Swapping side chains on a minibinder for a MATH domain protein

A tryptophan sits in a loop of the target, a MATH domain-containing protein from Fagaceae, with other aromatic side chains nearby. A 65-residue minibinder is modelled against this site. All structures and binding changes here are computed, not measured, and reflect how a structure prediction model rates each variant's interface.

Target sequence: MIKEPPNRIMTWKIENFSKKDKVLYASQVYVVGELKWKILIYPNGFYNEAPKAISVFLDSVDCIAPDYKIFVDFKLRIRDQINNKHAEERAKHWFSASCNDWGFSQLLSRRDLEDASKGFLVDDTLIVEAEIMVMSTVK

Starting binder: MITEEEVKKLIPFLEVVEVVNVDGGESAWVLARDPKDPNTYYQIYIVKDEDGNPYVKAWGRIRVQ

Every swap is made in the binder. Each trial is built on and compared with the working design, the best one so far.

1. Q: What do Y42Q, A58R and R61Y do together? A: Predicted affinity is much lower, and the model finds no reliable pose. Binder Y42, in strand 3, had rested on target F46. In strand 4, binder A58 lay against target W102 and F104, while binder R61 formed salt bridges with target D59 and D101. Crowding at 58 or the lost charge pairing could be responsible, but the swaps cannot be separated.

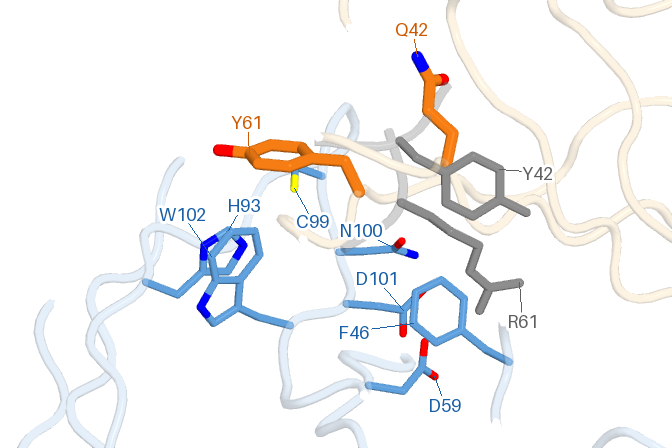
R61Y and Y42Q near target F46, D59 and D101, with old side chains gray, new ones orange and target residues blue. These views use one predicted model apiece and draw its polar contacts as dashes; the text goes by what most predictions agree on, which may be fewer bonds.

2. Q: How does the binder fare with Y45K, V56I and A58L? A: It is a far poorer predicted binder, with no dependable placement. Binder Y45 had no lasting target contact, V56 touched target Y47 and S105, and A58 met target W102 and F104. Both strand 4 swaps add bulk at the interface, which may spoil the fit.

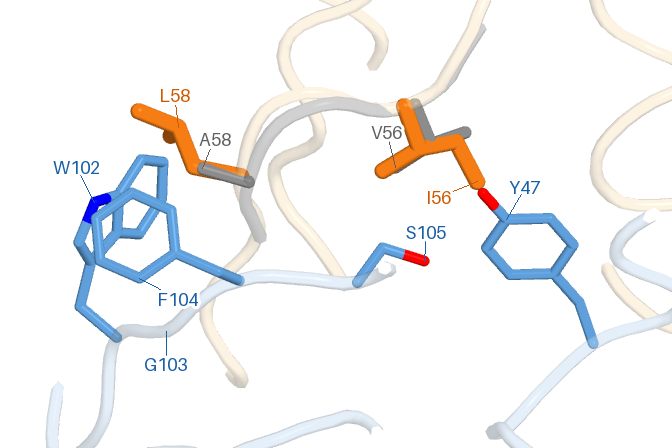
A58L and V56I overlaid on the earlier pose, beside target Y47, W102 and F104.

3. Q: What follows from Q43L, A58S and W59R? A: Predicted affinity is far lower, and the pose becomes uncertain. Binder Q43 and A58 both touched target W102. Binder W59 nestled among target Y42, F46 and F57, its backbone hydrogen-bonded to target G103. Arginine may suit that aromatic pocket badly, though the other swaps could contribute.

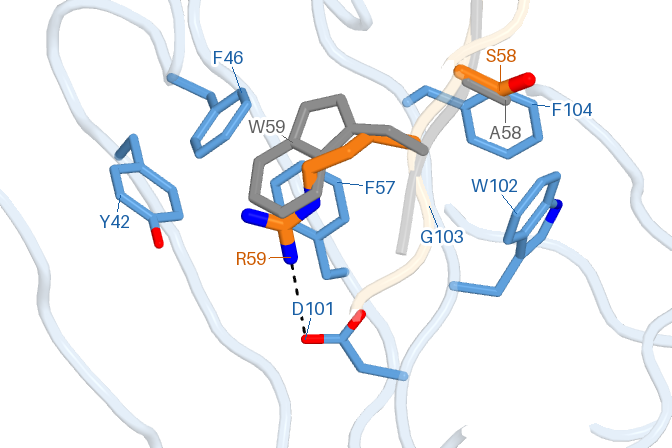
W59R and A58S among target Y42, F46, F57 and W102.

4. Q: What does K57E do on its own? A: It gives a poorer predicted binder that the model cannot place with confidence. Binder K57, in strand 4, made a salt bridge with target E89 and a backbone hydrogen bond with target S105. Reversing the charge probably turns the attraction to E89 into repulsion.

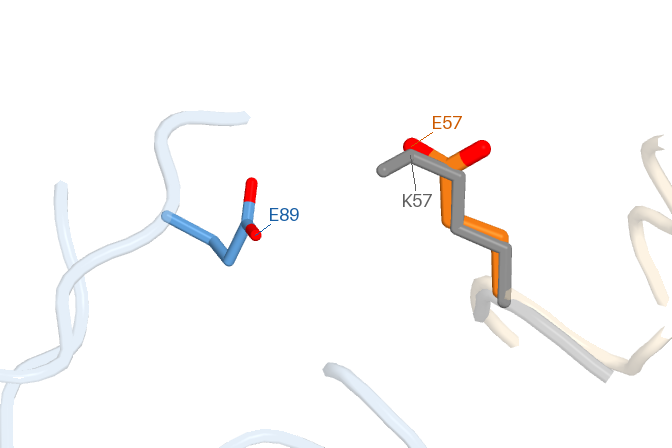
K57E beside target E89.

5. Q: What comes of K48L, W59E and R63K? A: Predicted affinity is much higher, and all three swaps enter the working design. Binder E59 keeps the backbone bond to target G103 and the contact with F46. It leaves target Y42 and F57 and instead hydrogen-bonds to target Y47 and S105, including the S105 backbone. A carboxylate is a good acceptor for such hydroxyl and amide groups. Binder K63 retains arginine's bonds to target S98 and N100, and position 48 has no regular target contact before or after.

The binder also shifts: its F13 meets target E49 and A50 and its K36 pairs with E49, while its I11 and V56 leave target Y47 and its P12 leaves N48. E59 is the likeliest cause of the gain, but it is not tested alone.

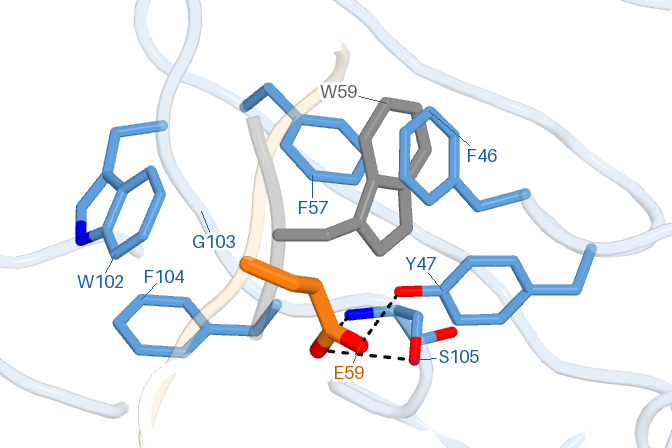
W59E among target F46, Y47, G103 and S105.

6. Q: How does W29Y, in strand 2, affect the design? A: The variant is a better predicted binder and becomes the working design. Binder W29 leaned on target W102, whereas the smaller tyrosine makes no consistent target contact. Elsewhere, binder I62 settles against target C99. These contacts do not clearly explain the gain.

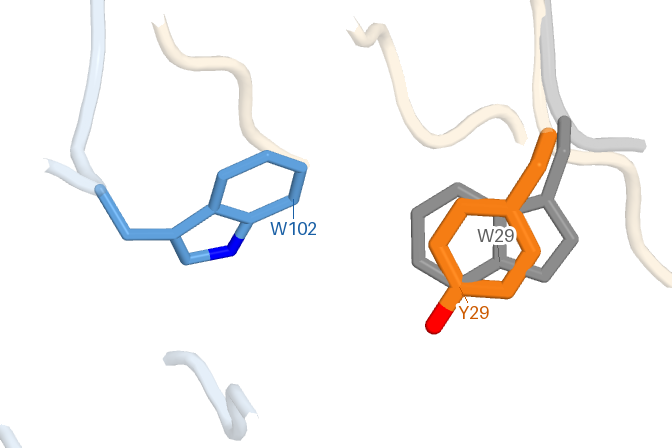
W29Y next to target W102.

7. Q: What happens with Y42H and A58L? A: Predicted affinity is much lower, with no trustworthy pose. Binder Y42 had covered target F46 and Y47, and histidine offers a smaller, more polar ring. Leucine adds bulk where binder A58 met target W102 and F104. Either swap could be at fault.

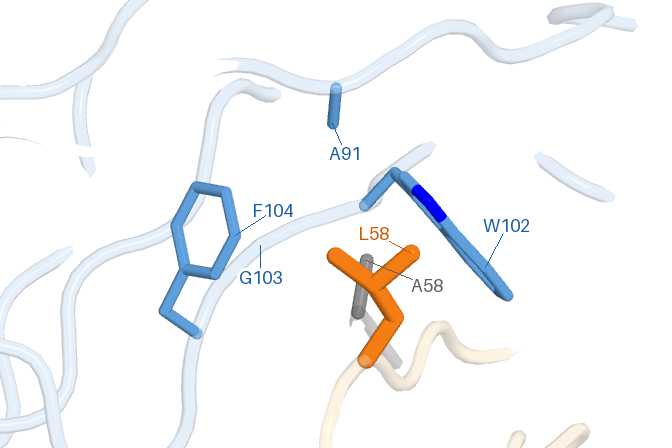
A58L beside target A91, W102 and F104.

8. Q: What about A58L alone? A: This too is a far poorer predicted binder without a settled pose, so leucine is enough to cause the loss. Alanine's methyl group appears to fill the room available against target W102 and F104. A larger side chain would plausibly push strand 4 away from its backbone partners.

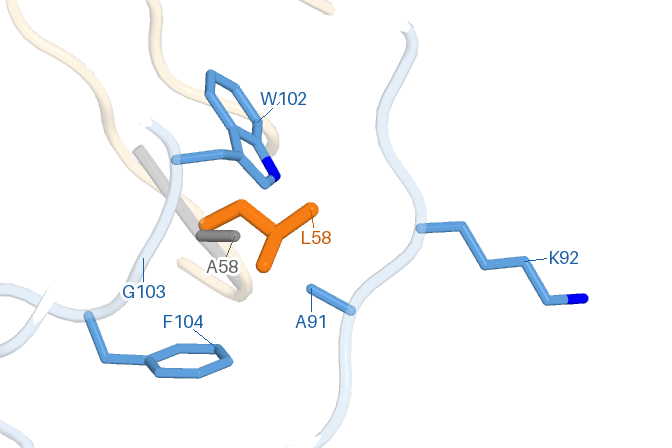
A58L overlaid on the earlier pose, near target W102, G103 and F104.

9. Q: What is the effect of L14V with D34E? A: Predicted affinity is higher, and both swaps are carried forward. In strand 1, binder V14 touches target Y47 as leucine did, and binder I44 now joins it. The binder's loop residue D34 already hydrogen-bonded to target N48, but the longer E34 also reaches the N48 backbone and lies against the residue. The extra reach may help, though the credit cannot be divided.

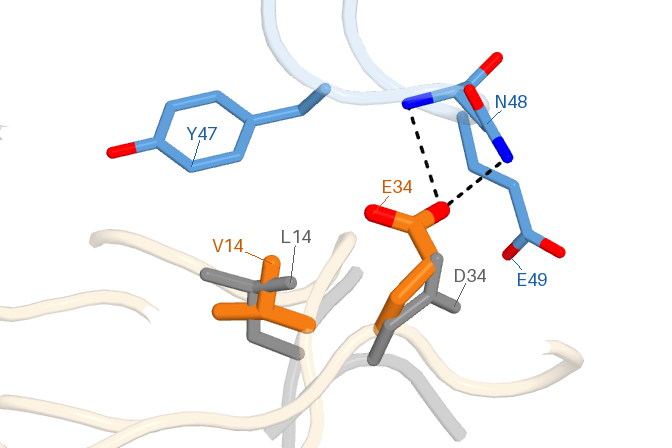
D34E and L14V by target Y47, N48 and E49.

10. Q: How does E34W compare? A: Predicted affinity is far lower. The tryptophan still touches target N48 but loses glutamate's hydrogen bonds to it. Binder I44 also leaves target Y47, and a salt bridge from binder R61 to target D101 does not compensate. Position 34 seems to need a hydrogen-bond acceptor more than a large surface.

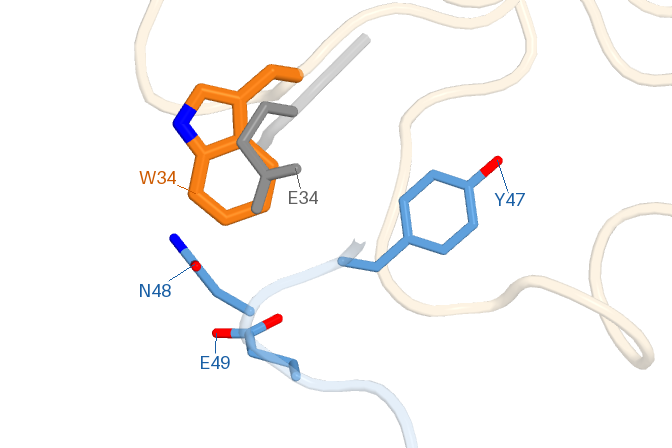
E34W by target Y47, N48 and E49.

11. Q: What do Q43N, K57Q and E59K produce? A: They produce a much poorer predicted binder whose position is unresolved. Binder Q43 had touched target W102, and K57 had hydrogen-bonded to the backbone of target R90. Lysine at 59 cannot accept the hydrogen bonds that glutamate took from target Y47 and S105, a plausible cause among the three.

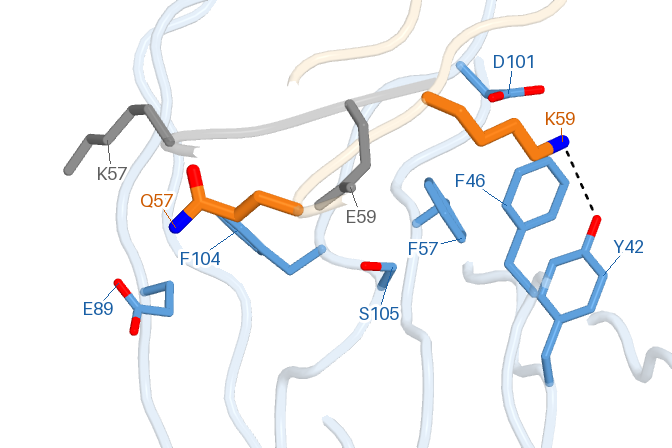
E59K and K57Q near target F46, E89 and S105.

12. Q: Where do Q43S and E59R lead? A: Predicted affinity is much lower. Binder S43 only grazes target W102. Binder R59 keeps its contacts with target F46 and G103 but gives up Y47 and S105, turning to target Y42, F57 and a salt bridge with D101. As the pose shifts, binder I11 and V56 return to target Y47, V14 leaves it, and E34 loses a hydrogen bond to target N48. The new salt bridge apparently cannot make up for these changes.

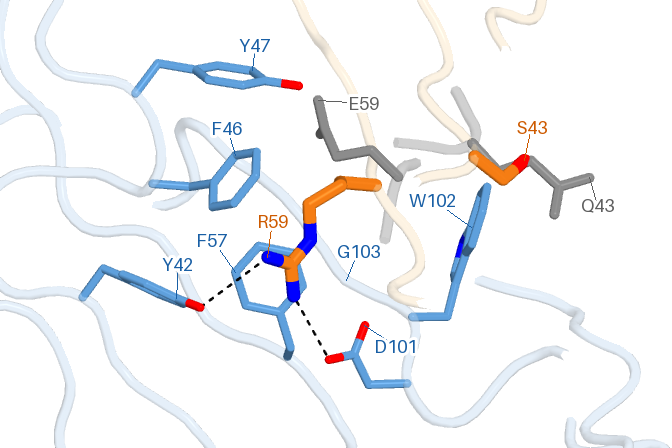
E59R and Q43S among target Y42, F57, D101 and W102.

13. Q: And E59R by itself? A: The result is a far poorer predicted binder, with no reliable pose. Arginine is thus damaging without any change at 43. It is long, positive and a hydrogen-bond donor, so it probably cannot replace glutamate against target Y47 and S105.

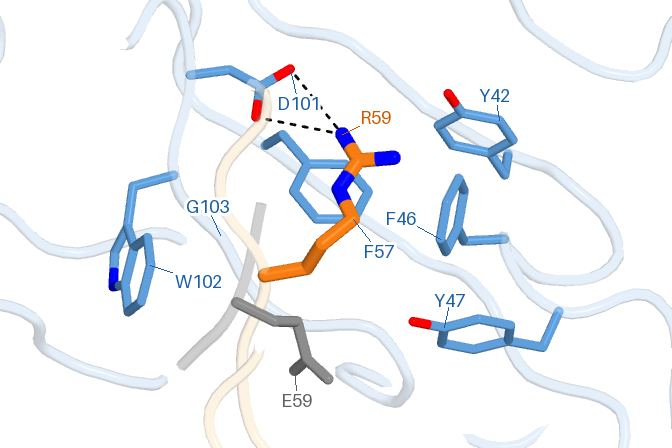
E59R near target F46, Y47 and D101.

14. Q: What changes with R61T and K63F? A: Predicted affinity is about the same, and the working design stays as it is. Binder T61 gives up arginine's contact with target F46, keeps the backbone bond to target D101 and gains a further hydrogen bond to it. Binder F63 keeps the backbone bond to target S98 and rests on S98 and N100. These positions may tolerate change because their main chains do much of the work.

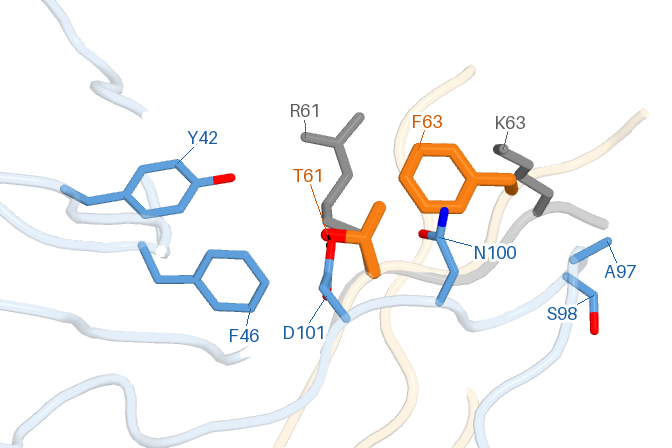
R61T and K63F along target S98, N100 and D101.

15. Q: How do E34N and E59Y perform? A: Predicted affinity is far lower, and no convincing pose emerges. Both of the binder's glutamates had made hydrogen bonds, E34 with target N48 and E59 with target Y47 and S105. Asparagine is shorter, tyrosine is bulkier and neither is charged, so either may break that network.

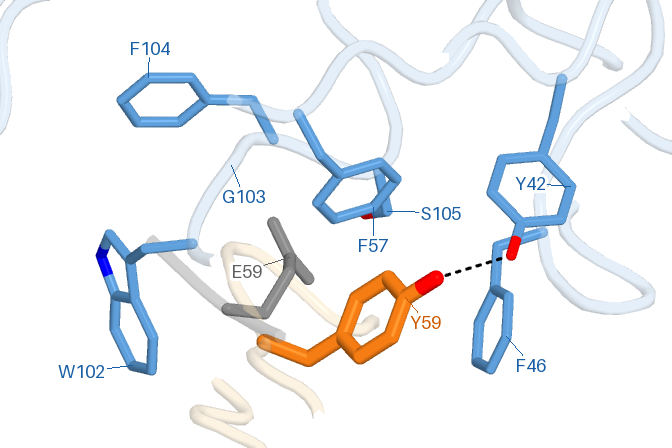
E59Y among target Y42, F46, F57 and S105.

16. Q: What results from K57P and I62V? A: The variant is a much poorer predicted binder and cannot be placed reliably. Binder K57 had bonded to the backbone of target R90, and the loop residue I62 had touched target C99. Proline lacks a backbone NH and tends to distort strands, making it a likelier culprit than the modest trim to valine.

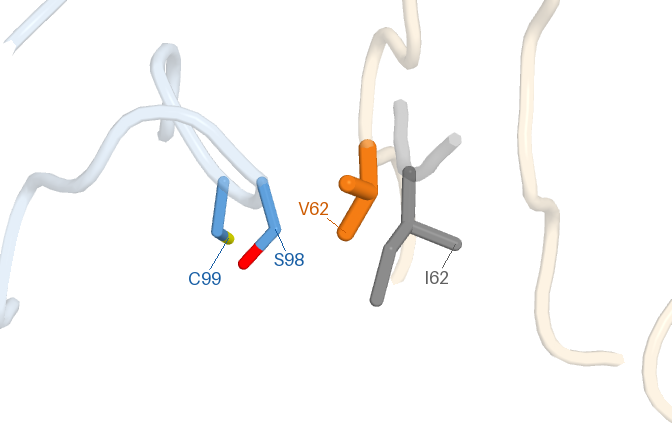
I62V beside target S98 and C99.

17. Q: What is the outcome of Y42R, K57Y and A58F? A: Predicted affinity is much lower, and the pose is undetermined. The binder loses the ring that covered target F46 and Y47 and the lysine that reached target R90. Phenylalanine at 58 probably crowds target W102 and F104, as leucine seems to, but is not tested separately.

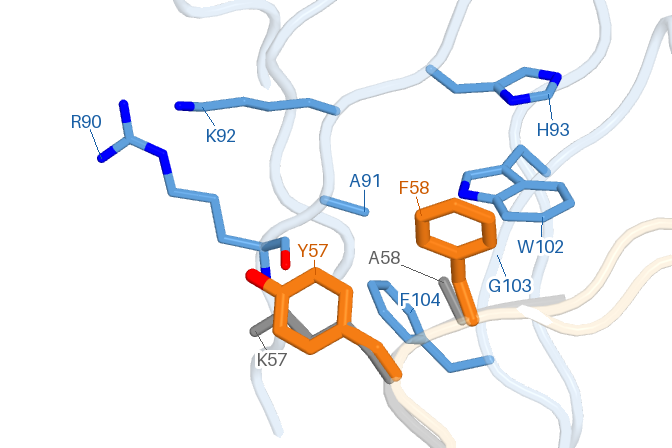
A58F and K57Y overlaid on the earlier pose, near target R90, W102 and F104.

18. Q: What do Y42Q and Q43H do in strand 3? A: They make a far poorer predicted binder. Binder Q42 still touches target F46 and Y47, and H43 still touches target W102. Elsewhere, binder E34 loses a hydrogen bond and close contact with target N48, and K36 loses its salt bridge to target E49, while K57 gains one to target E89. The tyrosine ring may help seat the binder against the target's F46 to E49 loop, though the swaps are not separated.

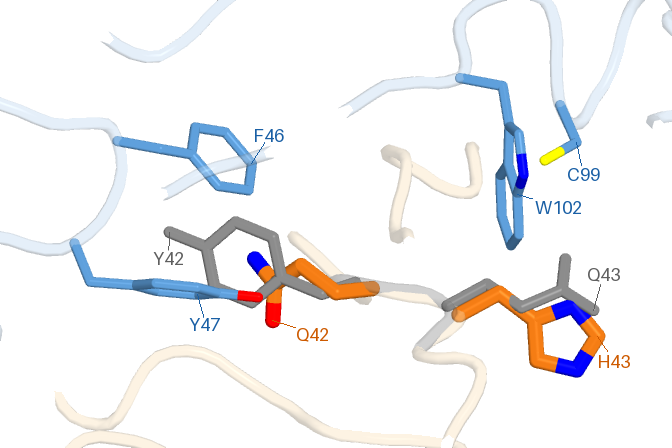
Y42Q and Q43H by target F46, Y47 and W102.

The best design overall is the one from trial 9, carrying L14V, W29Y, D34E, K48L, W59E and R63K. Its predicted affinity is much higher than the starting binder's, and its interface is modelled with confidence.

Final binder: MITEEEVKKLIPFVEVVEVVNVDGGESAYVLAREPKDPNTYYQIYIVLDEDGNPYVKAEGRIKVQ

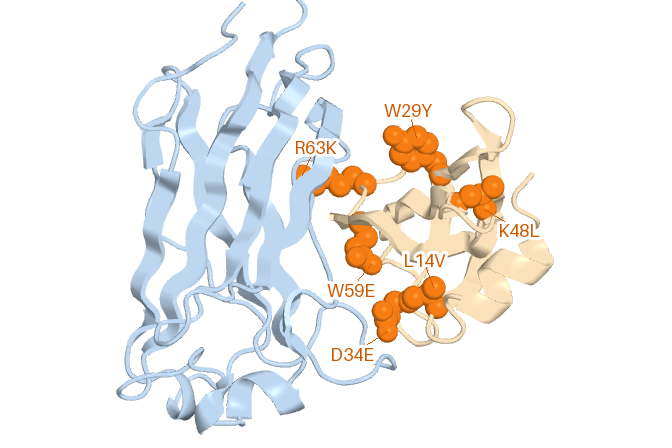
The final complex, with the target pale blue, the binder pale orange and side chains that differ from the start as orange spheres.

Against this target, the predictions favor a binder whose strand 4 and following loop run along target S98 to S105, making backbone hydrogen bonds from positions 59, 61 and 63. On that strand they favor a small alanine at 58 against target W102 and F104, glutamate at 59 to bond with target Y47 and S105, and lysine at 57 near target E89 and R90.

At the target's F46 to A50 loop, they favor binder E34 bonding to N48, K36 pairing with E49, and a nonpolar cover for Y47 from binder F13, V14, Y42 and I44. Binder Q43 and Y45 border target W102, and tyrosine is preferred to tryptophan at 29. Positions 61 and 63 look more flexible, accepting threonine and phenylalanine together.

The predictions argue against bulk at 58, positive charge at 59, negative charge at 57 and tryptophan at 34. Replacing binder Y42 or Q43 also looks risky, although those swaps appear only in combinations.